Student: How can a small protein grip a site that mixes aromatic rings, exposed backbone and charges of both signs? The target is anthranilate synthase, and the design is a 63-residue minibinder.

Target: MRVLVIDNYDSFVYNLYQRLGELGAKPTVVRNDAVTLEDVRRLDPDALVLSPGPGRPENSRDFGVCHDVLREVSPGVPTLGVCLGHQGIGVAFGARVVHARTIRHGKASEIRHDGRTIFEGLPNPLVGGRYHSLAVDAIVATELEVSATAEDGEIMGVRHRRHPIEGLQFHPESILTPDGPAILRNFLGGVRR

Starting binder: GNEIIRVDAYREKKPSGETVVVIGVVYRDKDGIERQKTWEYKNVNAKQAERLLDKHIKETEAQ

Here is the predicted structure of the unmutated complex.
């Protein structure tokens, strides 16, 4: 299973790469400004992962090709956005990115989820590691639904209502997320190609 | 002080086959230069890793 990881200049992108490889995937990492949309189409990945990263998803300097990928490729290709990638899913489909209620630098939270897709068969709540100052808001009346929330009320997961696109604000690749490998396994298990 | 930019706690398998937990802190120093520190620990669970990460964040901010 070929997974294209679009790296948004995440200092720890290798962690995400390694977790995917341990689950039997064949990840390839490319920087968000080192490939074009046509390059992504030509690579023809079985799945897409949009990495964490600094900055804001509304800023093309920070998010590179990812916005166009979300709009033009991800409707046909299972896609997981993590942290910045999750926020970019929000922006791409009509939500807003706002300052989080509380800044989290390496703190675990209880995450309540809907038990569907990437959350199927997992504990509820589960524990998720959080490393963010921005969050997604204004989901109502968008193409997205909320799939998970933290104990502090922050949105922790989103899912596109029709397309195979999901986002997580918390980090499934972190040791602070003990069920993270199971989340990633569920994502990979949902890939049909 | 130092400005914390990004942190992570993750499992890493060494060439020996041993698995360790790595705590990583990326920060910008007083001269505006981005730097990284890492620490390795054996046999720590998620709660222990969270405490160690908090410790190293505070130490790094205080330098």

Tutor: The structures are modeled, so every effect on binding is a prediction, not a measurement. The binder's first strand runs past target Phe12 and Tyr131, pairing backbones with target Ile175. Its helix meets the target strand from His105 to Ala108.

Student: What happens in the first step, V26H with A62S?

Tutor: The design ranks better and becomes the running best. On the binder's second strand, Val26 rested against target Phe12, whereas His26 hydrogen-bonds to target Ser11. That bond may explain the gain, since helix position 62 makes no lasting contact, but neither replacement is tested alone.

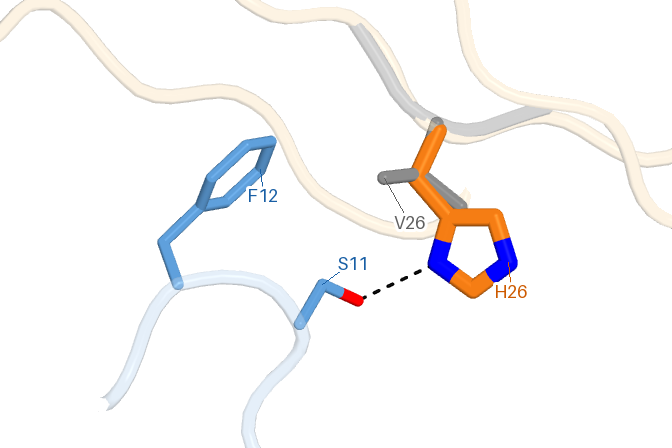
V26H beside target Ser11 and Phe12, with the old side chain gray, the new one orange and target residues blue. The close-ups each come from a single predicted structure, whose polar contacts are dashed; only those that persist from model to model count as bonds in the text.

Student: What about A9F with E50R?

Tutor: The predicted effect is strongly negative, and no reliable binding arrangement emerges. Binder Ala9 pairs backbones with target Ile175, where a ring may not fit. On the helix, Arg50 would bring positive charge near target Lys107.

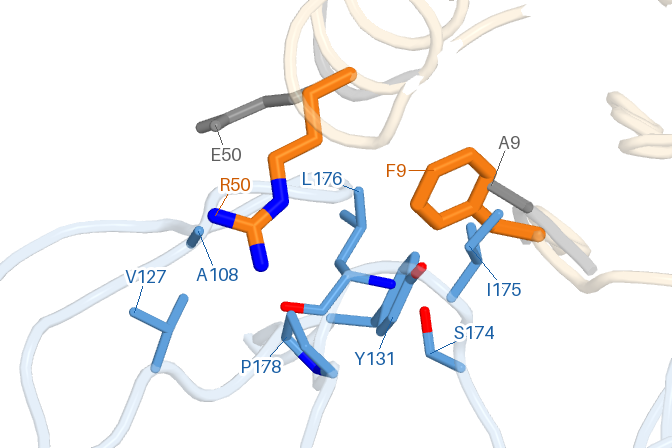
A9F and E50R laid onto the earlier pose, near target Ala108, Tyr131 and Ile175.

Student: And R6D with Q36E?

Tutor: That ranks worse. On the binder's first strand, Arg6 formed salt bridges with target Asp10 and Glu173; Asp6 loses both and puts like charge beside Asp10. On the third strand, Glu36 gives up glutamine's contact with target Phe12.

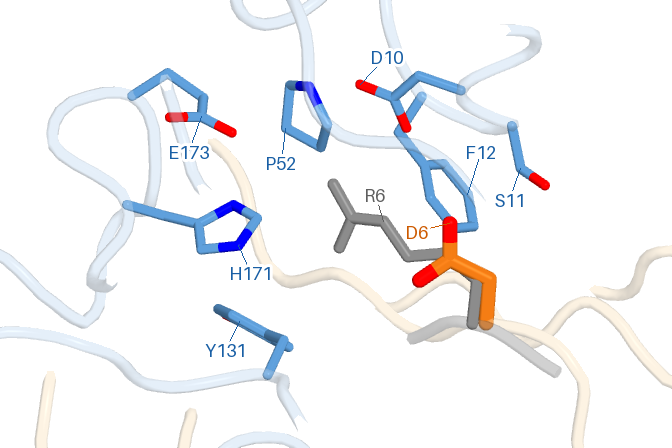
R6D near target Asp10, Phe12 and Glu173.

Student: How do E50T and L53M fare on the helix?

Tutor: They are predicted to be very damaging. Binder Glu50 hydrogen-bonded to the backbone of target Ala108, and Leu53 lay against target Gly106 and Tyr131. The variant cannot be placed reliably, so disruption of those contacts is only an inference.

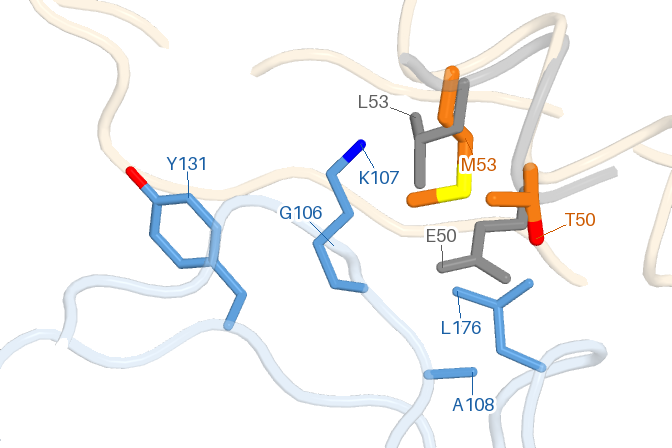
E50T and L53M near target Gly106, Ala108 and Tyr131.

Student: What comes of R6A with Y10H?

Tutor: The predicted effect is negative. Binder Ala6 still touches target Phe12 but cannot form arginine's salt bridges. Along the same strand, His10 keeps tyrosine's contact with target Asn15 and loses Phe12. Either loss could matter.

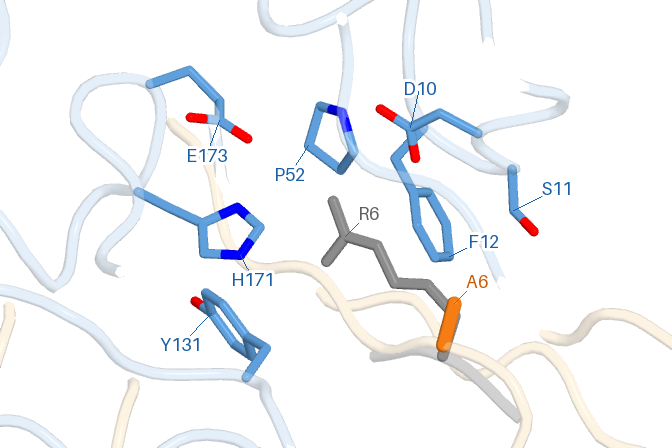
R6A beside target Asp10, Phe12 and Glu173.

Student: And A9K with D54W?

Tutor: The pair ranks far worse, with no dependable placement. Lysine may crowd the backbone pairing at binder position 9, while tryptophan removes the helix's salt bridge from Asp54 to target Lys107.

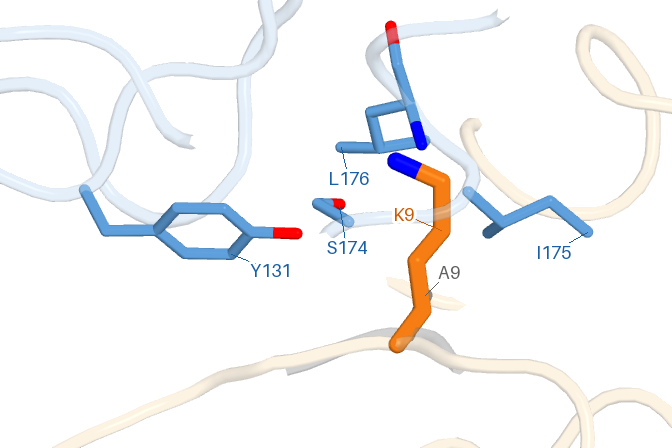
A9K laid onto the earlier pose, near target Tyr131, Ser174 and Ile175.

Student: What do D8L and K37R do?

Tutor: They are predicted to be helpful, and both join the running best. Binder Asp8 touched target Phe12 and hydrogen-bonded to Asn15; Leu8 nestles among target Phe12, Asn15, Tyr131 and Ser174. A nonpolar side chain plausibly suits those rings. Third-strand position 37 has no persistent contact either way, though its contribution is not isolated.

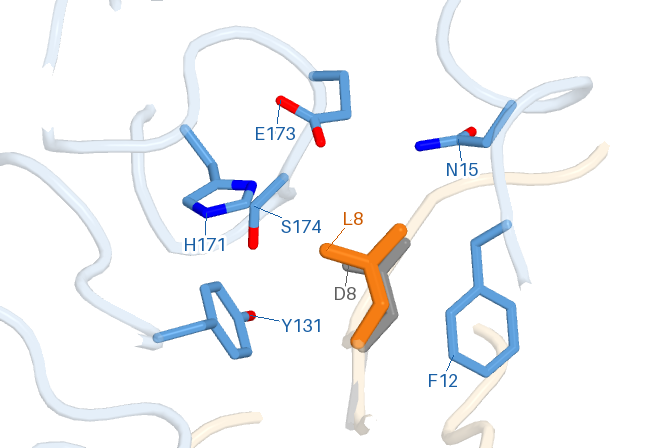
D8L among target Phe12, Asn15, Tyr131 and Ser174.

Student: How about L8Q with L53I?

Tutor: This step ranks far worse, although binder Gln8 gains hydrogen bonds to target Tyr131, Glu173 and Ser174. These may not repay the cost of stripping water from an amide. Binder Ile53 also loses leucine's contact with target Tyr131, and Arg6 its bridge to target Glu173.

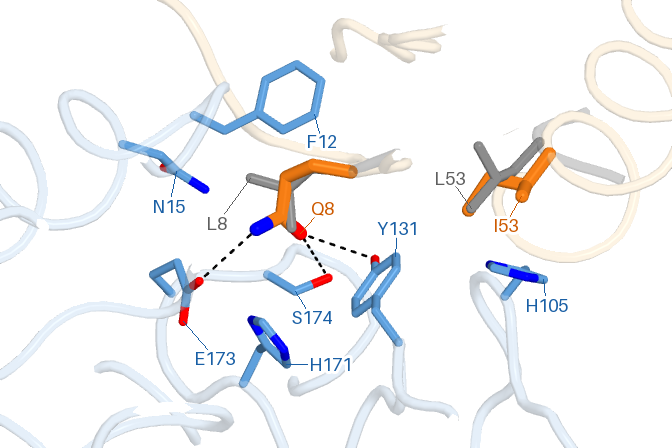
L8Q and L53I near target Phe12, Tyr131 and Glu173.

Student: And L8F with D54E?

Tutor: The predicted effect is strongly negative, leaving no trustworthy arrangement to inspect. A rigid ring may not fit where binder Leu8 did, or the longer Glu54 may misalign the salt bridge to target Lys107.

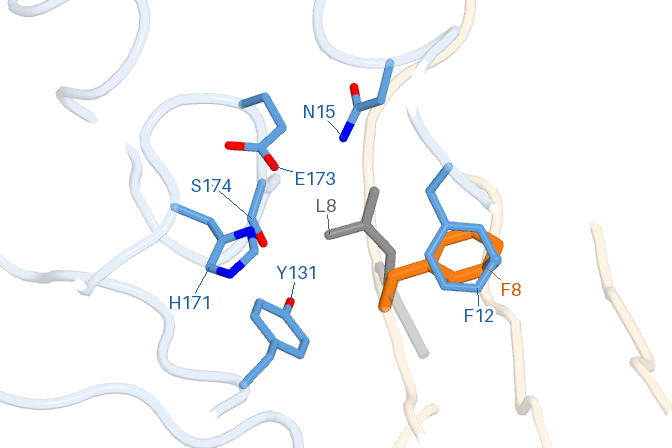
L8F near target Phe12, Asn15 and Tyr131.

Student: What about L8M with A46G?

Tutor: They are predicted to be tolerated, ranking about the same, so the running best stays. Binder Met8 keeps target Phe12, Tyr131 and Ser174 while trading Asn15 for His171 and Glu173, suggesting that a flexible nonpolar chain also fits. Helix position 46 only grazes the target either way.

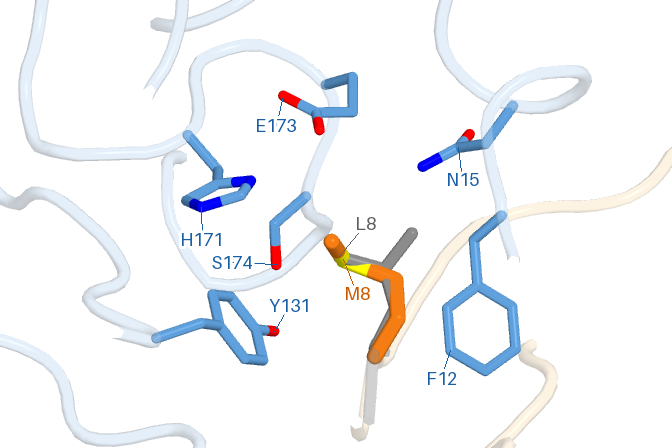
L8M among target Phe12, Tyr131, His171 and Glu173.

Student: What follows from A9E with A46K?

Tutor: That ranks far worse and yields no credible placement. The backbone of binder Ala9 bonded to target Tyr131, Ser174 and Ile175, and Ala46 skimmed target Ile175 and Leu176. Long, charged side chains probably suit this close, partly greasy patch poorly.

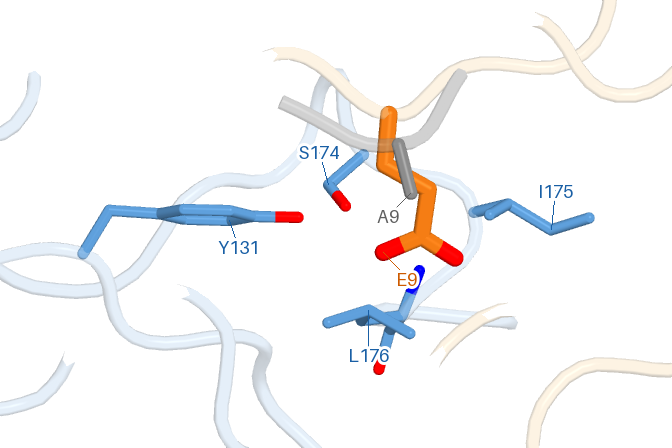
A9E laid onto the earlier pose, beside target Ser174, Ile175 and Leu176.

Student: And R6E with Q36M?

Tutor: This pair is predicted to be advantageous and is carried forward. Binder Glu6 gives up arginine's salt bridges and sits near target Asp10, but it hydrogen-bonds to both the side chain and backbone of target Ser11 and reaches Gly53 and Pro54. Its extra carbon may allow what Asp6 could not. Binder Met36 settles against target Phe12, which Gln36 by now only brushed, so the credit may be shared.

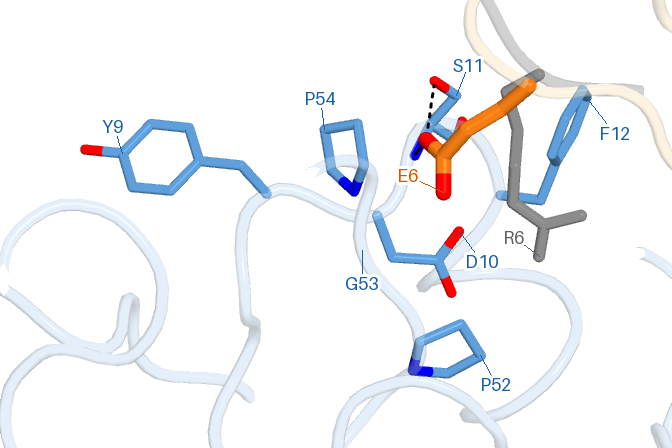
R6E near target Asp10, Ser11, Gly53 and Pro54.

Student: How do L8W and G24L fare?

Tutor: They rank far worse, without a reliable bound structure. Binder Leu8 lay against target Phe12 and Tyr131, with second-strand Gly24 just reaching Phe12. Enlarging both may overfill that space.

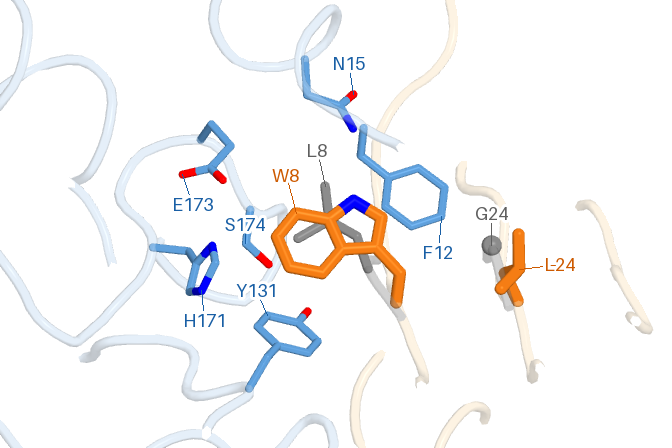
L8W and G24L near target Phe12 and Tyr131.

Student: What about E50S with L53T?

Tutor: They are predicted to be harmful. Binder Ser50 hydrogen-bonds to the backbone of target Gly106 instead of Ala108 and leaves Lys107. Binder Thr53 loses target Tyr131 and scarcely reaches Gly106. The shorter side chains seem to cover this surface less well.

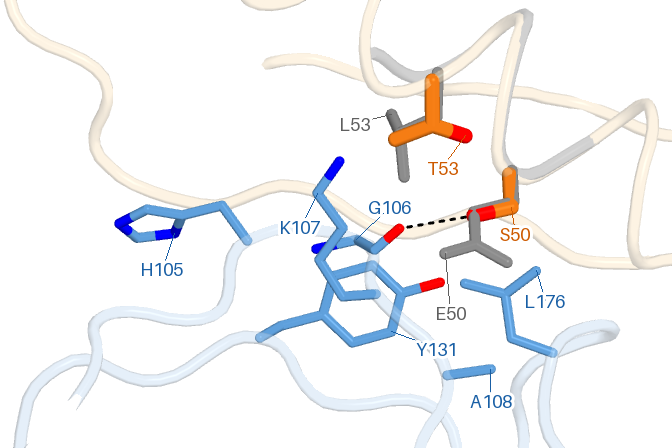
E50S and L53T near target Gly106, Lys107, Ala108 and Tyr131.

Student: And L8N with H26V?

Tutor: The predicted effect is large and negative. Binder Asn8 keeps target Phe12 but loses Tyr131, while the return to Val26 trades the hydrogen bond with target Ser11 for contact with Phe12. Both remove features that accompanied earlier gains.

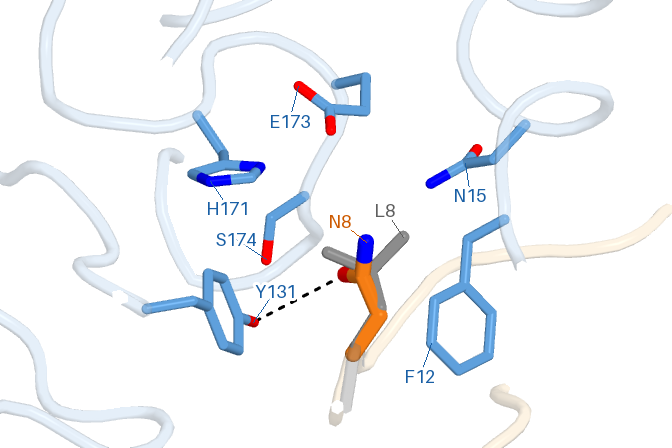
L8N beside target Phe12 and Tyr131.

Student: What do A49I and I57T do?

Tutor: Together they rank worse. On the binder's helix, Ile49 presses against target Ile175 and Leu176, which alanine only grazed. However, Thr57 loses isoleucine's contact with target His105, and the bridge from binder Asp54 to target Lys107 disappears. The losses apparently outweigh the added packing.

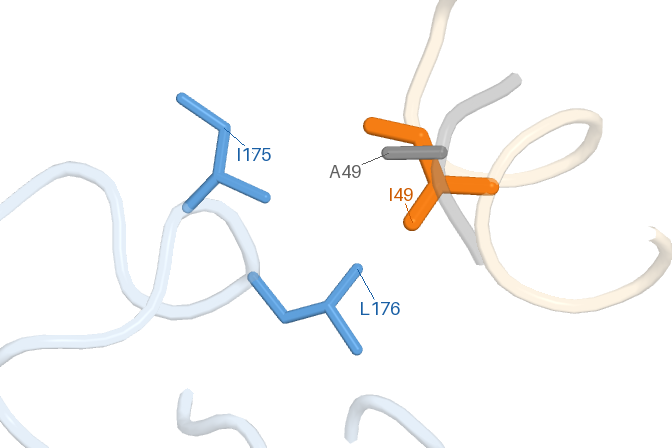
A49I beside target Ile175 and Leu176.

Student: How about E6S with A9I?

Tutor: That is predicted to be very harmful. Binder Ile9 keeps the backbone bonds and adds contact with target Ile175 and Leu176, so a larger residue need not break the pairing. But binder Ser6 loses glutamate's bonds to target Ser11, and Leu53 slips off target Tyr131, which may explain the drop.

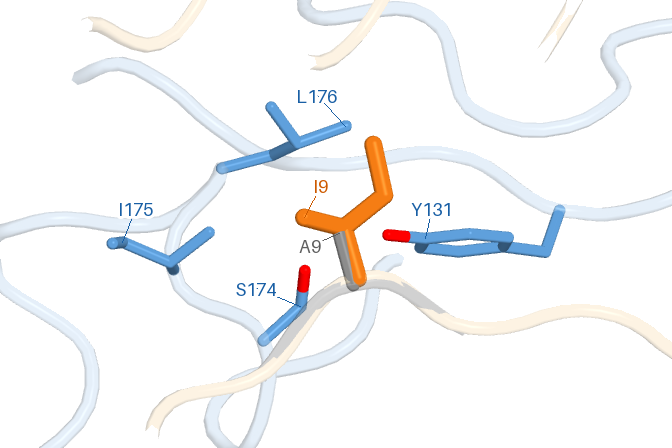
A9I near target Tyr131, Ile175 and Leu176.

Student: And G24F with V25Y?

Tutor: The variant ranks far worse and cannot be positioned with confidence. Both original residues, on the binder's second strand, only brushed target Phe12. Large rings might crowd the interface or disturb the binder's fold, but the contacts do not settle the cause.

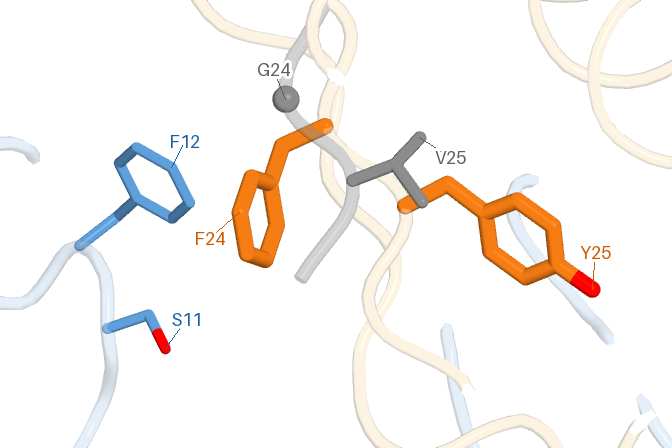
G24F and V25Y near target Ser11 and Phe12.

Student: Which design is best overall?

Tutor: The one carrying R6E, D8L, V26H, Q36M, K37R and A62S. It ranks far better than the start, and its interface is confidently predicted.

Final binder: GNEIIEVLAYREKKPSGETVVVIGVHYRDKDGIERMRTWEYKNVNAKQAERLLDKHIKETESQ

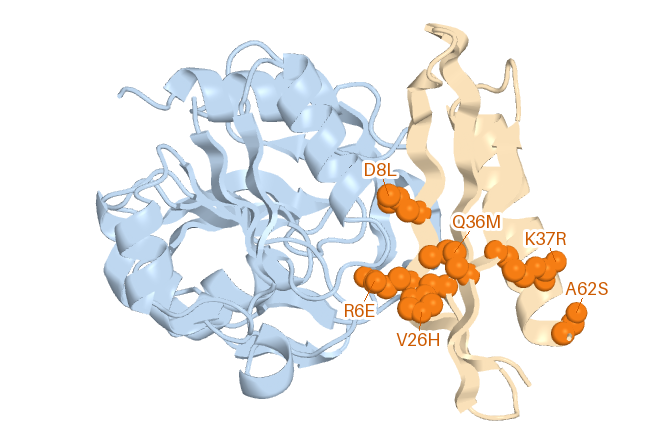
The final complex, with the target pale blue, the binder pale orange and side chains that differ from the start as orange spheres.

Student: So what does this target want from a binder?

Tutor: The predictions favor a first strand that pairs with target Ile175 through a small residue, Ala9, next to leucine or methionine at position 8 against target Phe12 and Tyr131. They favor hydrogen-bonding partners for target Ser11, here Glu6 and His26, with binder Tyr10 and Met36 covering Phe12. On the helix, they favor acidic Glu50 and Asp54 near target Lys107, and nonpolar Leu53 and Ile57 against target Tyr131 and His105, respectively.

They disfavor polar or aromatic side chains at binder position 8, bulk or charge at 9, bulk at 24, and shorter side chains at 50 and 53. Because the replacements come in pairs, each of these preferences remains an inference.